# Edits to a minibinder against human F-box protein 11

The target is human F-box protein 11, isoform CRA_f.

Target sequence: GSDAIEKAVSRGQCLYKISSYTSYPMHDFYRCHTCNTTDRNAICVNCIKKCHQGHDVEFIRHDRFFCDCGAGTLSNPCTLAGE

Starting binder sequence: NPPRIPKSIIRMIKKLPKEVREIMYELLEKLGVKEAEDGSDEVVVPNVSDDPIEFIKKNIDKVAKIADELGDEDALHMFLFLKQLLVDLKKARQ

Folding the sequences together gives this model.
């Protein structure tokens, strides 16, 4: 639920690991135009702050997603993987 | 490691809009996924070859468009499932 999201955000964690095939929680997602492996990339707040600093980034909306940065689908590795 | 698909995802397919439902059933056939009558909550994907991967790539934008146009929460869930399954299939193929 939203409590798990709030805790993961406050702890600086990538939100990929709170996602599963049966559950995609609603939270804010961003897009990185610099890391251009797909034009539909969706990145959580902590990955945008930590892994995409200085990149061309855009807030998209509050919706259900899983984090592409944490999933390992972008051109650069996730610096929060395993945290 | 091959992806493990929850049986609840398979059971959701029947509730989907027709076009999404047809895509999902064809995907399950290509994956070789068959509902087992064994007490397990998941089905291990037997076929992690290029064919289901290319099928997902070909169809995923259509699923996203249908979910957006209809505002259908189950179709949106399937879009996210397909996107994540694509990641997992590519990892398992390697």
């Amino acid at each position: 639920g939203s409590d798990a999201i709030e805790k993961a955000v406050s702890r600086g964690q990538c939100l990929y690991k709170i996602s599963s095939y049966t559950s995609y929680p609603m939270h804010d997602f961003y897009r990185c135009h610099t890391c251009n492996t797909t034009d539909r990339n969706a990145i959580c707040v902590n990955c945008i702050k930590k892994c995409h600093q200085g990149h061309d980034v855009e807030f998209i909306r509050h919706d259900r997603f899983f984090c592409d940065c944490g999933a390992g689908t972008l051109s650069n590795p996730c610096t929060l993987a395993g945290e | 490691n091959p992806p493990r698909i929850p049986k609840s995802i398979i059971r959701m397919i029947k509730k989907l809009p027709k076009e999404v439902r047809e895509i999902m059933y064809e995907l399950l056939e290509k994956l070789g996924v068959k509902e087992a009558e064994d007490g397990s909550d998941e089905v291990v994907v037997p076929n992690v070859s290029d064919d289901p991967i290319e099928f997902i790539k070909k169809n995923i934008d259509k699923v996203a468009k249908i979910a957006d146009e209809l505002g259908d929460e189950d179709a949106l869930h399937m879009f996210l499932f397909l996107k994540q399954l694509l990641v997992d299939l590519k990892k398992a193929r390697q």

All structures and binding effects described here, however plausible, are computed predictions and have not been measured.

## 1. Candidate E73W

The edit E73W, in binder helix 4, gives a candidate that is predicted to bind better than the starting design. Glu73 forms a salt bridge with target Arg64, whereas Trp73 lies against target Met26 and Arg64 and makes a backbone hydrogen bond with the latter. The broad indole ring probably gains more by covering these side chains than the carboxylate does by pairing charges.

Elsewhere, binder Ala64 and Asp68 engage target Arg40 and binder Leu80 gains a backbone hydrogen bond with target Tyr24, while binder Lys83, Val87 and Lys91 give up contacts. This candidate becomes the template, the best design so far, on which the next edit is made.

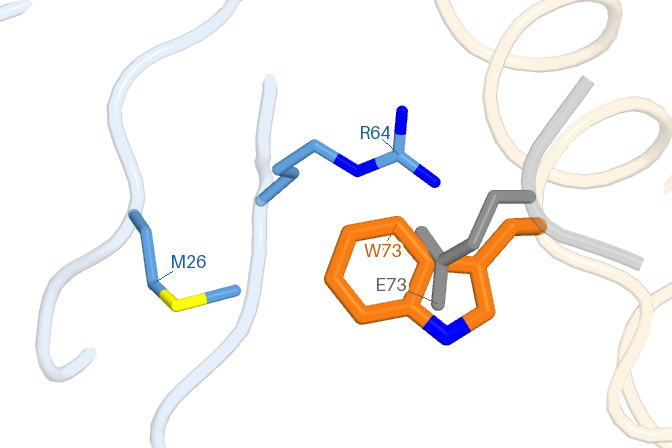
The E73W edit, with the old side chain in gray, the new one in orange, and target Met26 and Arg64 in blue. Only one of the repeated predictions is pictured each time, with dashes for its possible hydrogen bonds; the description keeps to bonds found in a majority of the models.

## 2. Candidate A64G

With A64G in helix 3, the binder is predicted to bind better than the template. The methyl group of Ala64 rests against target Arg40, which Gly64 only grazes. Binder Asp68 gains a salt bridge with target Arg61, and binder Gln84 a hydrogen bond to the backbone of target Tyr21, although binder Asp61 now approaches the similarly charged target Asp39. Glycine usually costs helix stability, but removing the methyl may let this helix settle more favorably against the target. The template now carries E73W and A64G.

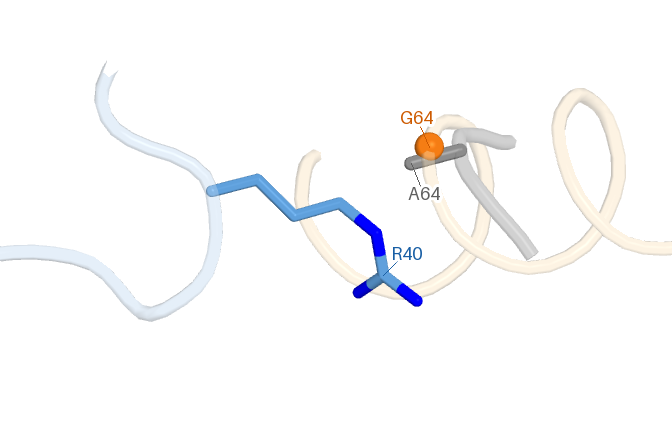
The A64G edit beside target Arg40.

## 3. Candidate G64D

Editing the same position again, G64D yields a candidate predicted to bind worse. Asp64 forms a salt bridge with target Arg40, which glycine hardly reaches, but binder Asp68 loses its salt bridges with target Arg40 and Arg61. The new carboxylate appears to compete with a better placed one, so that a local gain becomes a net loss. The template keeps Gly64.

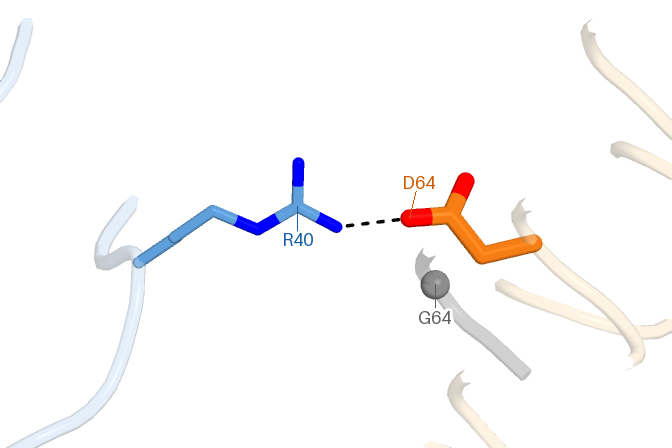
The G64D edit, shown with target Arg40.

## 4. Candidate V87Y

The V87Y candidate, altered in helix 4, is predicted to bind far worse. Val87 sits against target Phe66, while Tyr87 instead meets target Ala71 and Thr73. The long aromatic side chain seems unable to reproduce the fit of the compact valine, and its new contacts are probably a poor exchange for the hydrophobic one it gives up. Val87 is retained.

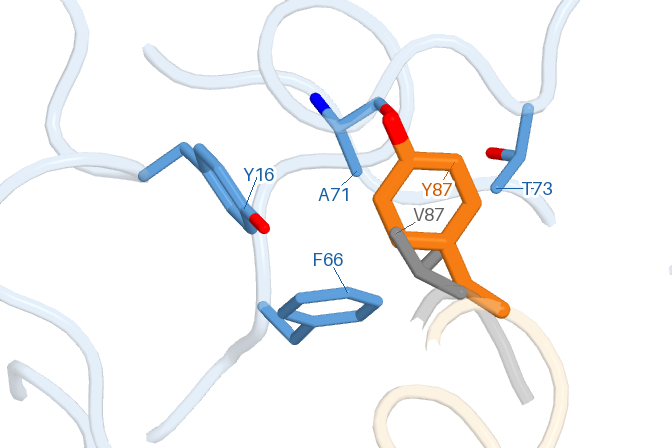
The V87Y edit among target Tyr16, Phe66, Ala71 and Thr73.

## 5. Candidate L76E

After L76E, also in helix 4, the design is predicted to bind much worse than the template. Leu76 makes nonpolar contact with target Arg64. Glu76 turns this into a salt bridge but brings its negative charge near target Asp63. Binder Trp73 also leaves target Met26, and binder Asp68 no longer pairs with target Arg61. Repulsion and the lost contacts plausibly outweigh the new ion pair, and the edit is dropped.

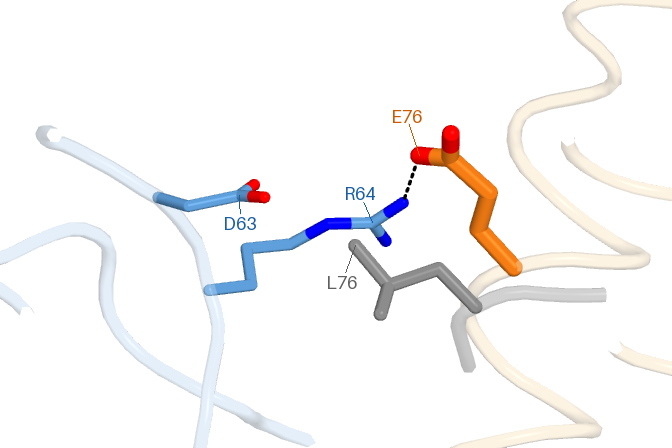
The L76E edit next to target Asp63 and Arg64.

## 6. Candidate D61R

Reversing a charge in helix 3 with D61R leaves predicted binding about the same. Binder Asp61 lies close to target Asp39, and the arginine that replaces it touches that residue and forms a salt bridge with it. However, it also comes near target Arg40. With opposite charges adjacent on the target, the edit probably trades one repulsion for another. The template is unchanged.

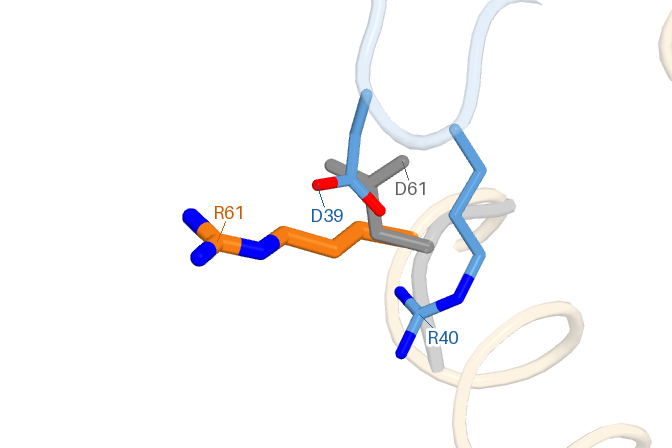
The D61R edit with target Asp39 and Arg40.

## 7. Candidate K83R

The candidate with K83R, a conservative edit in helix 4, is predicted to bind worse. Lysine and arginine both lie against target Phe66 and form a salt bridge with target Asp68, so the direct contacts do not explain the difference. The bulkier guanidinium group may shift the binder, since its Asp68 parts from target Arg61 and its Leu76 from target Arg64. Lys83 stays.

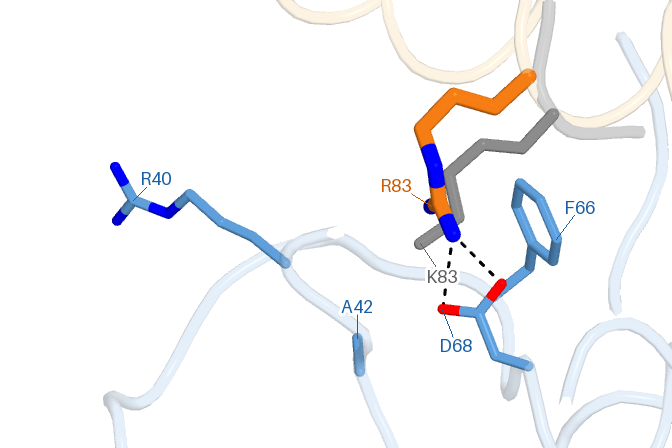
The K83R edit with target Arg40, Ala42, Phe66 and Asp68.

## 8. Candidate I9H

Introducing I9H in helix 1 produces a design predicted to bind far worse. Ile9 covers target Tyr21 and Thr22, and His9 replaces that packing with a hydrogen bond to the Tyr21 backbone. Binder Pro6 also loses contact with target Thr22, while binder Trp73 loses target Met26 and its backbone hydrogen bond with target Arg64. This patch seems to favor an aliphatic surface over a polar ring, and the template retains Ile9.

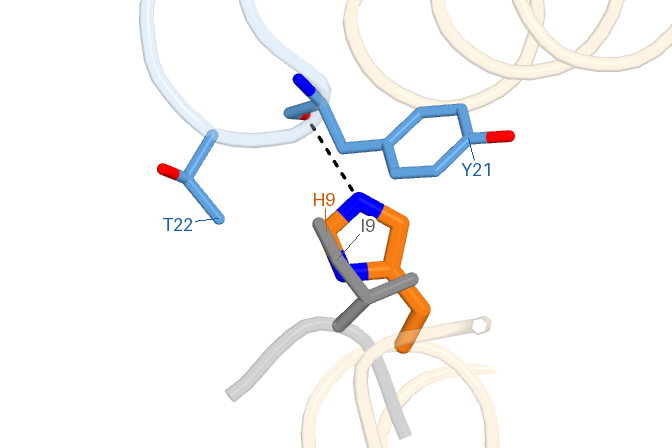
The I9H edit beside target Tyr21 and Thr22.

## 9. Candidate L76Y

The L76Y candidate is predicted to bind about as well as the template. Tyr76 preserves leucine's contact with target Arg64 and adds a hydrogen bond to its backbone, and binder Lys91 gains one to target Tyr16. The position appears to accept a large uncharged side chain. The added bonds may bring little because polar groups must give up water to form them. The edit is not carried forward.

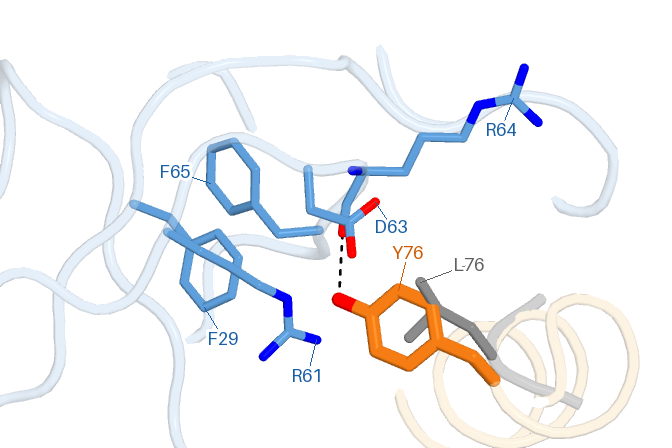
The L76Y edit with target Phe29, Arg61, Asp63, Arg64 and Phe65.

## 10. Candidate F81Y

F81Y adds a hydroxyl to a ring in helix 4, and the resulting candidate is predicted to bind far worse. Either ring contacts target Tyr21. The differences appear at binder Gln84, which loses its contact with target Ser20 and its hydrogen bond to the backbone of target Tyr21. The hydroxyl may disturb the fit around this target loop, although the contacts only partly explain so large an effect. Phe81 is kept.

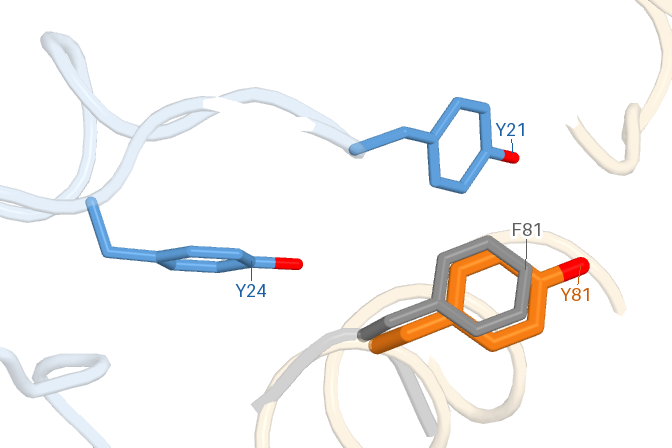
The F81Y edit near target Tyr21 and Tyr24.

## 11. Candidate D68A

With D68A in helix 3, the design is predicted to bind much worse. Binder Asp68 forms salt bridges with target Arg40 and Arg61, whereas alanine makes no lasting contact with the target. Binder Phe79 also separates from target Arg40, and binder Gln84 from target Ser20. Together with G64D, which breaks the same salt bridges, this suggests that the aspartate anchors helix 3 to the target's arginines. It remains in the template.

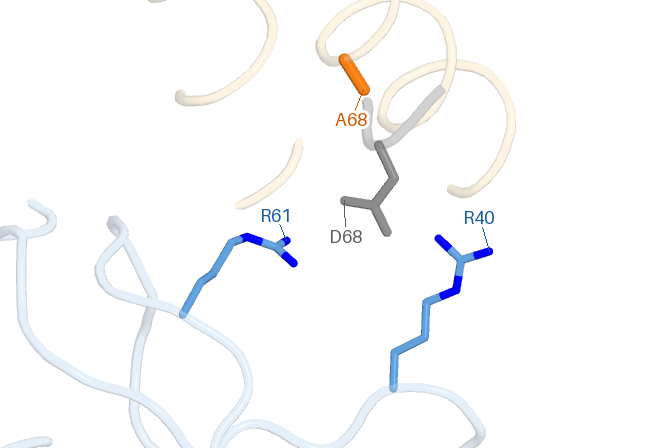
The D68A edit, shown with target Arg40 and Arg61.

## 12. Candidate V87I

The candidate carrying V87I is predicted to bind far worse. Ile87 maintains valine's contact with target Phe66 and also reaches target Thr73, while binder Trp73 loses its backbone hydrogen bond with target Arg64. These modest changes do not readily account for the size of the effect. Since tyrosine also fares badly here, one inference is that extra bulk at this position alters the seating of helix 4. The template keeps valine.

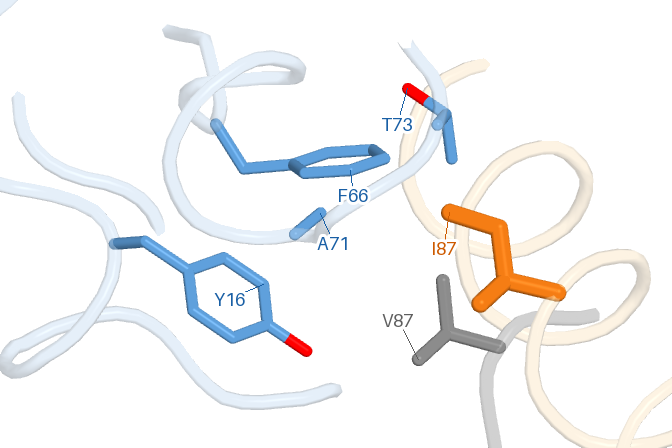
The V87I edit among target Tyr16, Phe66, Ala71 and Thr73.

## 13. Candidate D88F

Toward the end of helix 4, D88F gives a binder that is predicted to bind much worse. Asp88 makes a hydrogen bond with target Tyr21, while Phe88 can only lean against that residue. Binder Leu76 also loses contact with target Arg64. The tyrosine hydroxyl probably needs a polar partner here, which a phenyl ring cannot supply. The edit is discarded.

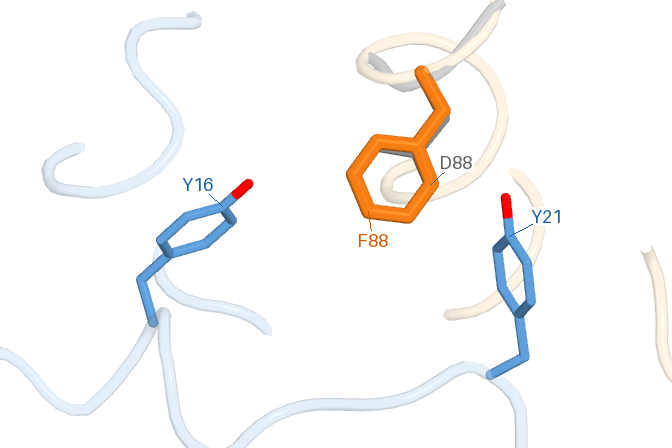
The D88F edit with target Tyr16 and Tyr21.

## 14. Candidate Q84Y

The Q84Y candidate, edited within helix 4, is predicted to bind worse. Gln84 fits among target Ser20, Tyr21, Tyr24 and Phe66, with hydrogen bonds to Tyr24 and the Tyr21 backbone. Tyr84 keeps these neighbors and adds target Ser19, but makes neither bond. Binder Asp88 and Lys91 gain contacts, while Trp73 and Leu76, earlier in the helix, lose some. The amide's hydrogen bonding seems to be worth more than the ring's added surface, and Gln84 stays.

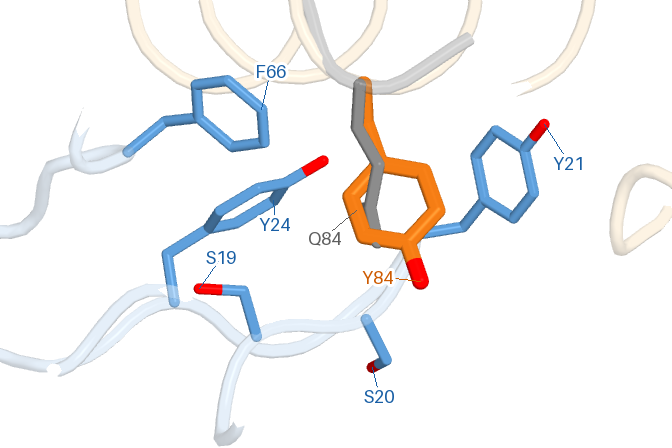
The Q84Y edit with target Ser19, Ser20, Tyr21, Tyr24 and Phe66.

## 15. Candidate L76I

Predicted binding is essentially unchanged by L76I. Isoleucine rests against target Arg64 as leucine does, and no other contact changes. The similar results for leucine, isoleucine and tyrosine, set against the penalty for glutamate, suggest that shape matters less here than keeping nonpolar contact and avoiding negative charge. The template retains Leu76.

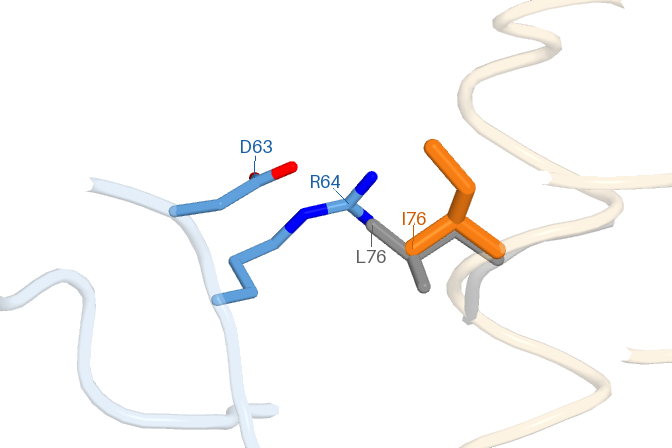
The L76I edit next to target Asp63 and Arg64.

## 16. Candidate D88M

With D88M, the binder is predicted to bind far worse. The hydrogen bond from Asp88 to target Tyr21 disappears, and Met88 scarcely brushes that residue. Binder Phe81 gains a backbone hydrogen bond with target Tyr24, but binder Trp73 loses its own with target Arg64, along with its contact with target Met26, and binder Leu76 leaves Arg64. As with phenylalanine, a nonpolar side chain appears unable to replace the hydrogen bond acceptor. The edit is not adopted.

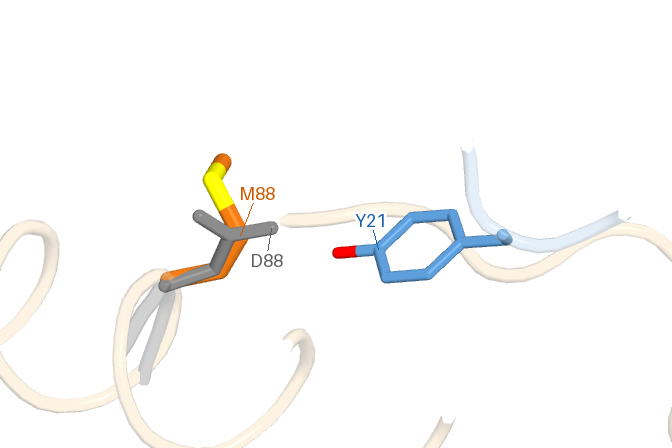
The D88M edit beside target Tyr21.

## Final design

The best design overall is candidate 2, which carries E73W and A64G. It is predicted to bind far better than the starting design, and its interface is modelled with confidence.

Final binder sequence: NPPRIPKSIIRMIKKLPKEVREIMYELLEKLGVKEAEDGSDEVVVPNVSDDPIEFIKKNIDKVGKIADELGDWDALHMFLFLKQLLVDLKKARQ

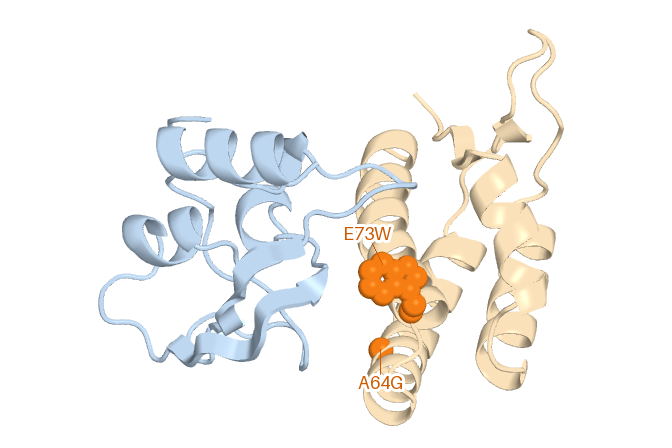
The whole final complex, with the target in pale blue, the binder in pale orange and the side chains that differ from the start (E73W and A64G) as orange spheres.

## What the predictions favor for this target

Binder helix 4 carries most of the modelled interface. The predictions favor a large aromatic side chain at binder position 73, where tryptophan covers target Met26 and Arg64. Around target Tyr21, they favor nonpolar packing from binder Ile9 and Phe81, combined with hydrogen bonds from binder Gln84 and Asp88. Near target Phe66, they favor a compact valine at binder position 87 and a lysine at position 83, which pairs with target Asp68. Binder Pro6, His77 and Leu80 also line the interface, but no edit tests them.

In helix 3, the preference is for an acidic side chain at binder position 68, facing target Arg40 and Arg61, with glycine at position 64 apparently leaving room for that pairing. Two sites allow some freedom: binder position 61 accepts aspartate or arginine, and position 76 in helix 4 accepts leucine, isoleucine or tyrosine.

The predictions disfavor acidic residues at binder positions 64 and 76, larger side chains at 83, 84 and 87, added polarity at 9 and 81, and nonpolar replacements at 68 and 88. A new salt bridge or a larger contact surface is not enough on its own, and the favored designs preserve both the charge pairing with target Arg40 and Arg61 and the mix of packing and hydrogen bonds around target Tyr21.